# Reading side-chain swaps in a nanobody against an MqsR family toxin

The surface this nanobody covers is a run of strands with neighboring loops and helices, mixing exposed backbone, hydrophobic side chains and charged groups. It belongs to an MqsR family toxin from a type II toxin-antitoxin system of Gammaproteobacteria. All structures and outcomes here come from computational prediction, with nothing measured at the bench.

Target sequence: MVNPDSSVEQTRDVPAYALERICELARNGKVIYGGRRVELDIQENFQMSQEEVCQCIASLDPSHFRHSKLYPGRPKWMDVYCRAWAVDGQTHDLYIKLMLGQNVMTVTLCSFHWQR

Starting nanobody: DVQLVESGGGSVQAGGSLRLSCAASGKTSSIYVMGWFRQAPGKEREGVAAGVRSTGYTYYADSVKGRFTVSLDNAENTVYLQMNSLKPEDTALYYCAAEVDVSDDPSDGYLYPYWGQGTQVTVSS

The predicted pose of the binder on its target:
């Protein structure tokens, strides 16, 4: 259930979206970046193409799942995944937050950046 | 706030074509995605096609791929849906949607949807 008027961020330990569906969409290139901030984070921190981002998402497994979040004023839960990721010999935790778009034919990528 | 005005719906025979249009007005500079949804009676609303303004990427539901083409005119804040080879199962109320980047969290992206009123498409056999 969506609670757009909640003043409090909610967290739960079950994903809102089937990971198999998320991975299927990503394998087919059906990932939309959730705004300019996400687009710039990917460009500036990783220099990854959309195809490479899709491959990263497509390779997620259940051990990467952390929690689901519902933000105040937002209608949909967002699933959070974290995984180890290496760039130029440097390995850090990659923070991925995503949801199924309203259209259910694409994944909306809400965050894609290094874990703080 | 964003206002959306749809046009182009109507009735056609199977195999025919229609072109839908949707013009956005208001705070259009924050629009990131424009696209089309549809809802047939007794069914859930489903996405049909979408285009990303900044990248030009387009996406389609499997049921319409190859038959429908979405295109954006960013200068006019308008999205189009060219529907070819129409089938009776395409009969639905078609909604324009504009998704706006409204994230307040600098580390998160979020797309808030605005909806048009819908335009009816009816395909008869």

Numbering is sequential along each chain and follows no antibody scheme. Every swap is in the binder, and each variant is compared with the parent, meaning the best design so far.

## 1. Positions 32 and 59

This variant combines Y to I at position 32 (CDR1) with Y to Q at position 59 (CDR2), and the modelled interface deteriorates sharply. In the parent, binder Y32 rests against target G35 and hydrogen-bonds to target E39. Binder Y59 covers target K30, I32 and T106 and hydrogen-bonds to the backbone of target V31. The variant has no reliable placement. Losing aromatic surface is a plausible cause, but neither swap can be singled out.

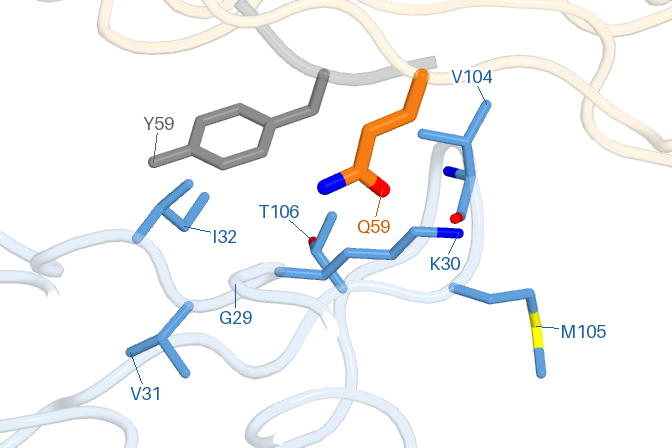
Y to Q at position 59 near target K30, V31, I32 and T106, with the old side chain gray, the new one orange and target residues blue. Throughout, dashed lines are the polar contacts of just the one model drawn; the text goes by what most predictions agree on, which may be fewer bonds.

## 2. Positions 107 and 109

Pairing S to N at position 107 with G to R at position 109, both in CDR3, is computed to be highly unfavorable. Binder S107 only grazes target C110, S111 and H113, while binder G109 makes a backbone-to-backbone hydrogen bond with target C110. No dependable binding geometry emerges afterward. Arginine may crowd that close approach, though the asparagine could also contribute.

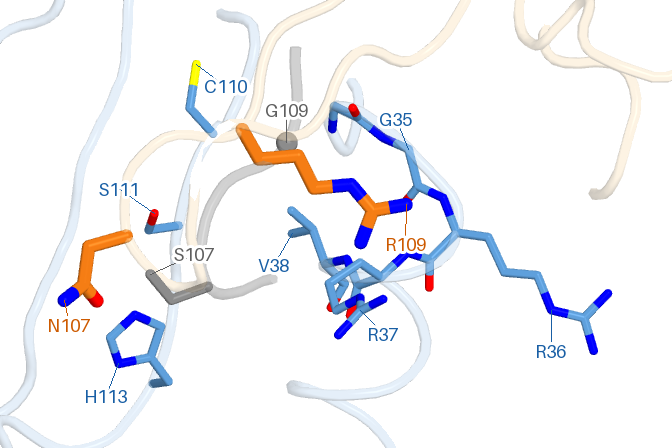
S to N at position 107 and G to R at position 109, with target R37, C110, S111 and H113.

## 3. Position 99

With E to M at position 99 in CDR3, the modelled interface deteriorates badly. Binder E99 has only a glancing contact with target Q102, yet the variant cannot be positioned with confidence. The contacts do not explain this; perhaps the glutamate supports the loop's shape.

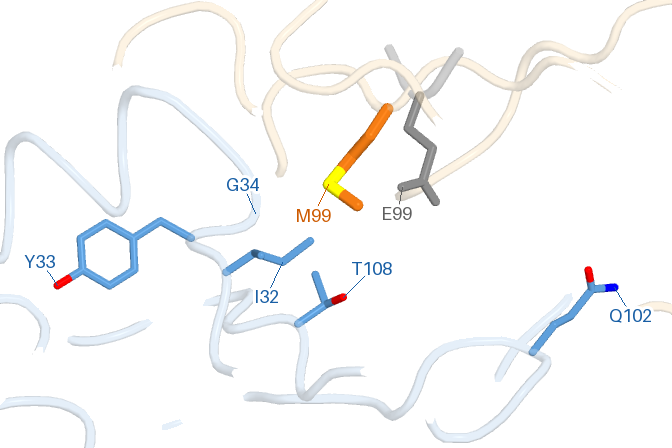
E to M at position 99, with target I32, G34 and Q102.

## 4. Positions 55 and 57

Two CDR2 swaps, T to N at position 55 and Y to R at position 57, are together computed to be favorable. Binder position 55 trades a faint contact with target E39 for an equally faint one with target Q50. Binder R57 lies against target Q50 as the tyrosine did, and adds a hydrogen bond to it. That suggests a long polar side chain suits the spot, although the swaps are not separated here. Both carry forward.

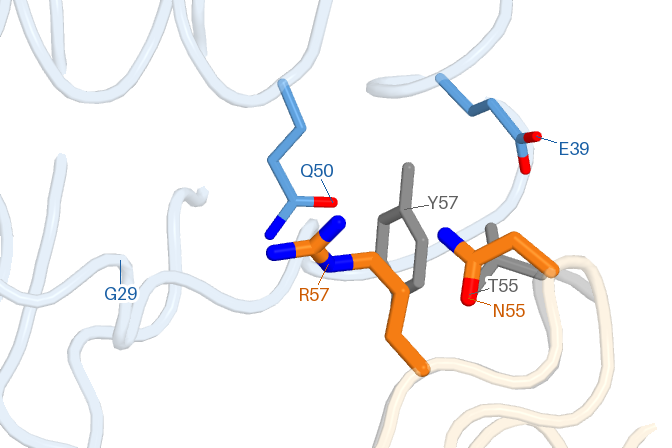
T to N at position 55 and Y to R at position 57, with target E39 and Q50.

## 5. Position 112

After Y to E at position 112 in CDR3, the modelled interface improves. Neither residue keeps a consistent contact with the target, so any effect is presumably indirect, through loop shape or overall charge. E112 joins the parent.

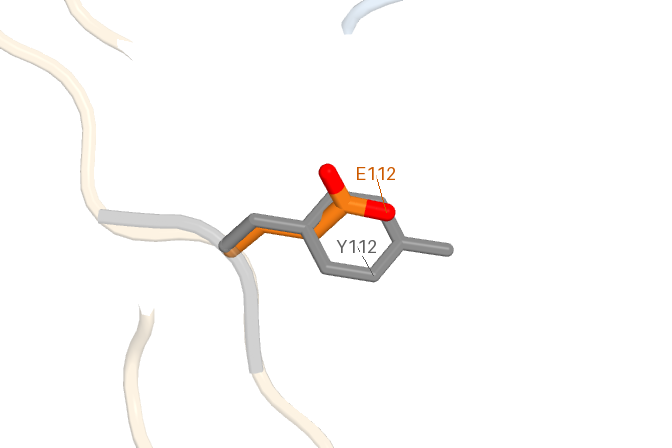
Y to E at position 112, with no target residue near enough to draw.

## 6. Position 110

Y to A at position 110 in CDR3 is computed to be strongly unfavorable. Binder Y110 nestles against target R74, M78 and M99, and its backbone hydrogen-bonds to that of target G34. Alanine retains only the contact with target R74. Binder L111 picks up target T108, but binder R57 loses the salt bridge to target E51 that it has in this parent. The ring probably fills space beside the methionines and steadies the backbone pairing.

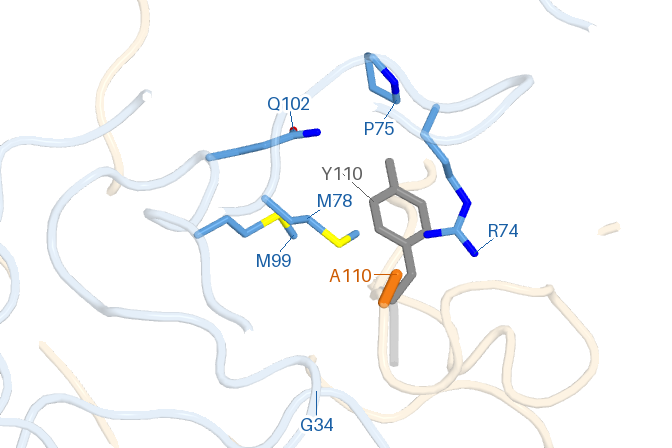
Y to A at position 110, with target G34, R74, M78 and M99.

## 7. Position 109

The swap is G to D at position 109, and the modelled interface deteriorates severely. The parent's backbone bond to target C110 gives way to a complex with no trustworthy arrangement. Since the variant with oppositely charged arginine fares similarly, the likely requirement is glycine's small size or backbone flexibility.

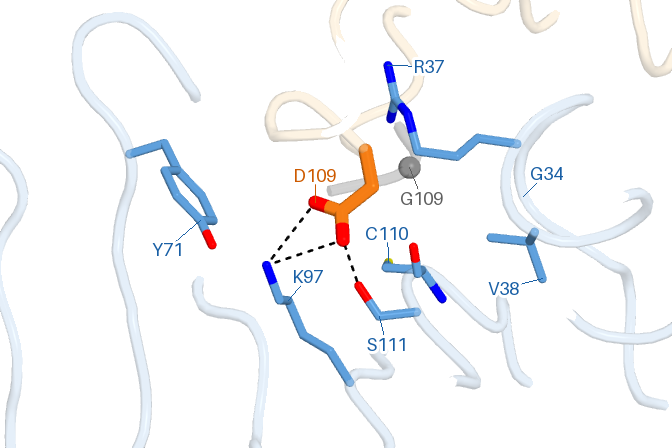
G to D at position 109, with target K97, C110 and S111.

## 8. Position 57

R to G at position 57 is computed to be unfavorable. Binder R57 leans on target Q50 and pairs with the negative charge of target E51, whereas glycine holds on to neither. Binder Y59 also loses its packing against target V31 and a hydrogen bond to target Q50, so the arginine may help seat its neighbor.

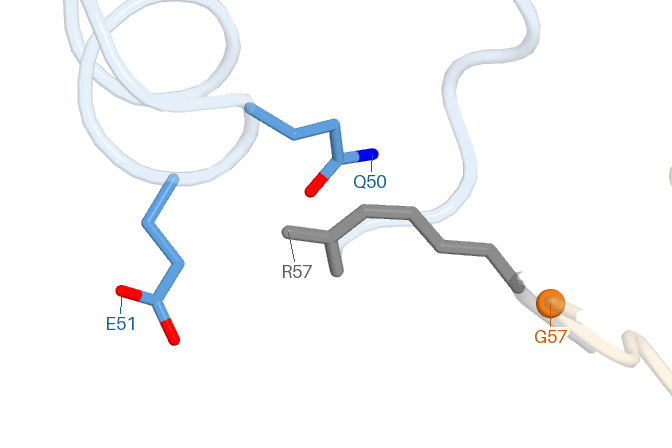
R to G at position 57, with target Q50 and E51.

## 9. Position 33

For V to I at position 33 in CDR1, the modelled interface deteriorates by a wide margin. Binder V33 just brushes target I32, and the larger isoleucine meets it more fully. Closer hydrophobic contact would ordinarily look helpful, so the contacts leave this result unexplained. Strain from the extra carbon is one possibility.

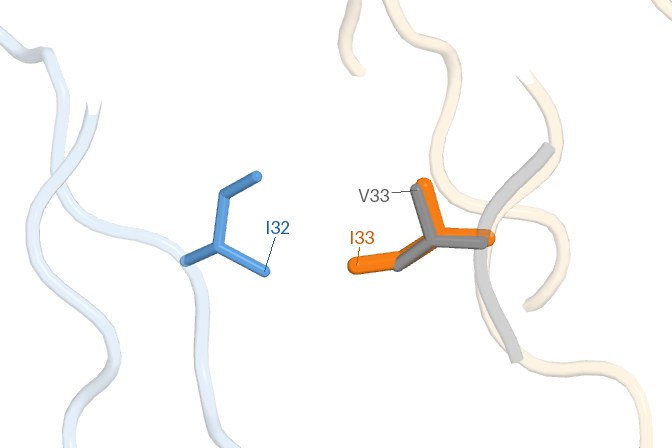
V to I at position 33, beside target I32.

## 10. Position 111

L to K at position 111 in CDR3 is computed to be very unfavorable. Binder L111 sits against target G34, while lysine only skims target P75. Binder Y110 and E112 gain contact with target P75, and binder Y32 with target G34. However, binder G109 loses its backbone bond to target C110, binder V52 leaves target I32, and binder R57 parts from target E51. A long, charged side chain apparently cannot take the leucine's seat.

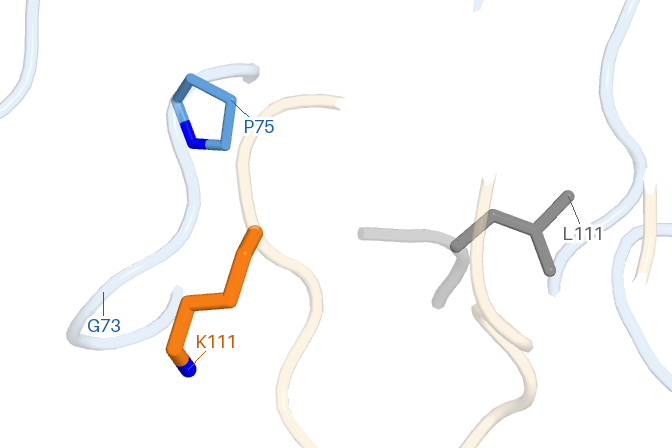
L to K at position 111, with target G73 and P75.

## 11. Position 106

With P to Y at position 106 in CDR3, the modelled interface is essentially unchanged. Binder P106 lightly touches target R37 and D41. Tyrosine instead lies against target Y71 and P72, with backbone-mediated hydrogen bonds to target Y71 and K97. Binder D108 gains contact with target S111 and a hydrogen bond to target H113, but also nears the like-charged target D41. Gains and costs may cancel, and the parent keeps proline.

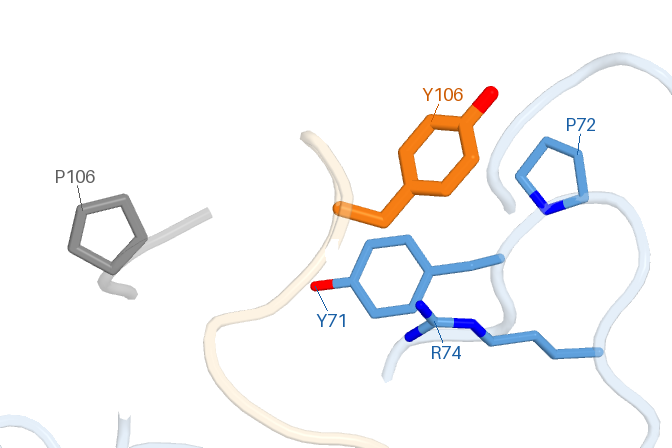
P to Y at position 106, with target Y71, P72 and R74.

## 12. Position 32

Y to F at position 32 is computed to be favorable. Removing the hydroxyl ends the hydrogen bond to target E39, but the ring stays against target G35 and now lies along target E39 too. Binder S107 gains contact with target Y71, and binder D108 settles against target S111 and hydrogen-bonds to target H113. The ring's fit seems to matter more than the hydroxyl's bond. F32 is carried forward.

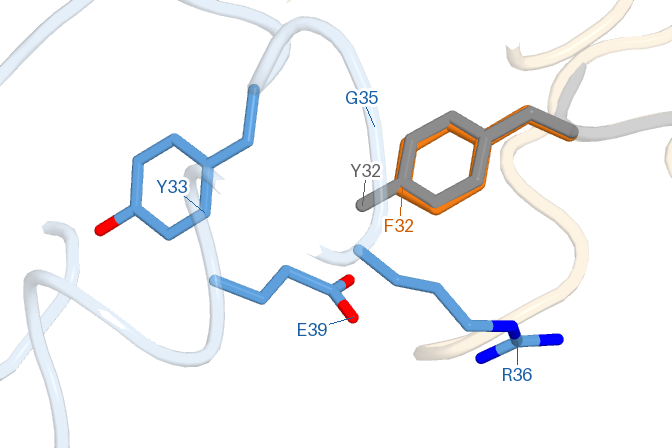
Y to F at position 32, with target G35 and E39.

## 13. Positions 57 and 113

When R to Q at position 57 accompanies P to S at position 113 (CDR3), the modelled interface deteriorates greatly. Binder Q57 hardly reaches target Q50, giving up the arginine's hydrogen bond there and its salt bridge to target E51. Binder S113 loses the proline's contact with target Q102. Binder D108 gains a salt bridge to target K97, but binder Y59 loses its bond to target Q50, and binder P106 and S107 leave target Y71. Either swap, or both, could be responsible.

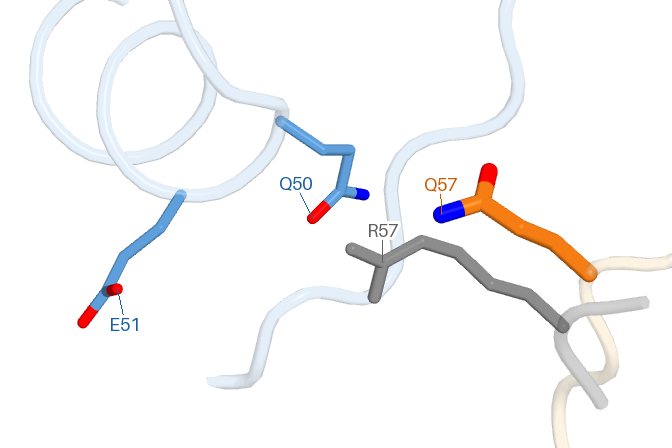
R to Q at position 57, with target Q50 and E51.

## 14. Position 57

R to S at position 57 is computed to be unfavorable. Serine keeps none of the arginine's contacts with target Q50 and E51. Binder Y59 again loses its bond to target Q50, while binder F32 slips from target E39 and binder P106 from target Y71. Taken with glycine and glutamine, this suggests the site wants both reach and positive charge.

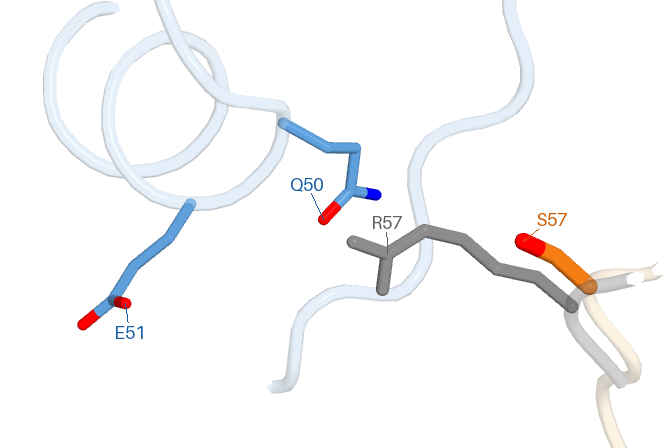
R to S at position 57, with target Q50 and E51.

## 15. Position 111

Following L to F at position 111, the modelled interface deteriorates heavily. Binder L111 fits against target G34 and T108, but phenylalanine merely grazes target G73 and P75, and the nanobody shifts. Binder F32 and V102 gain contacts around target G34, while binder S107 loses target Y71 and K97, and binder D108 loses its bond to target S111. Given the lysine result as well, leucine's shape probably counts, and hydrophobicity alone is not enough.

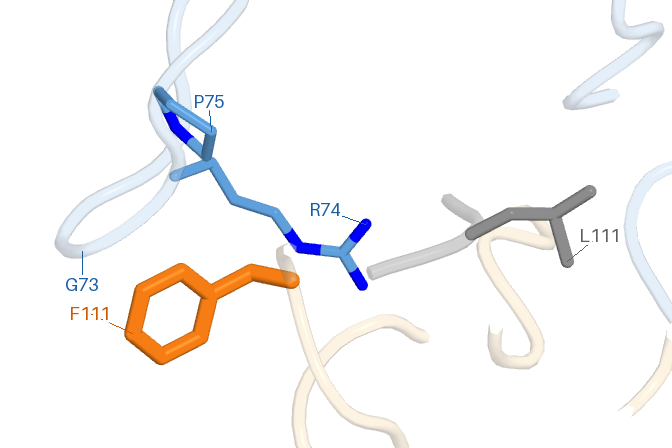
L to F at position 111, with target G73, R74 and P75.

## What the predictions favor on this surface

The best design overall is variant 12, which carries F32, N55, R57 and E112. Its interface is confidently predicted and is computed to be far more favorable than the starting one.

Final nanobody: DVQLVESGGGSVQAGGSLRLSCAASGKTSSIFVMGWFRQAPGKEREGVAAGVRSNGRTYYADSVKGRFTVSLDNAENTVYLQMNSLKPEDTALYYCAAEVDVSDDPSDGYLEPYWGQGTQVTVSS

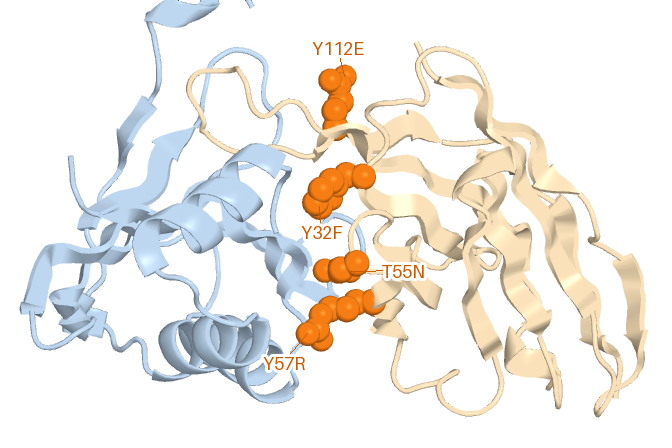
The whole final complex, with the target pale blue, the binder pale orange and side chains that differ from the start as orange spheres.

The predictions favor a closely fitted CDR3. Binder G109 pairs with the backbone of target C110, binder Y110 sets a large ring against target R74, M78 and M99, and binder L111 fits beside target G34 and T108. Around that core, they favor phenylalanine at binder position 32, over target G35 and E39, and a long, positive side chain at binder position 57 for target Q50 and E51. Binder Y59 covers target K30 to I32, though it is never changed alone. Glutamate at binder position 112 is preferred to tyrosine without any steady contact.

The swaps to avoid, by these predictions, are charged side chains at binder position 109, truncation at 110 or 57, and lysine or phenylalanine at 111. Light contact is no guarantee that a position is free to change, as binder V33 and E99 show, and added contacts do not always improve the modelled interface.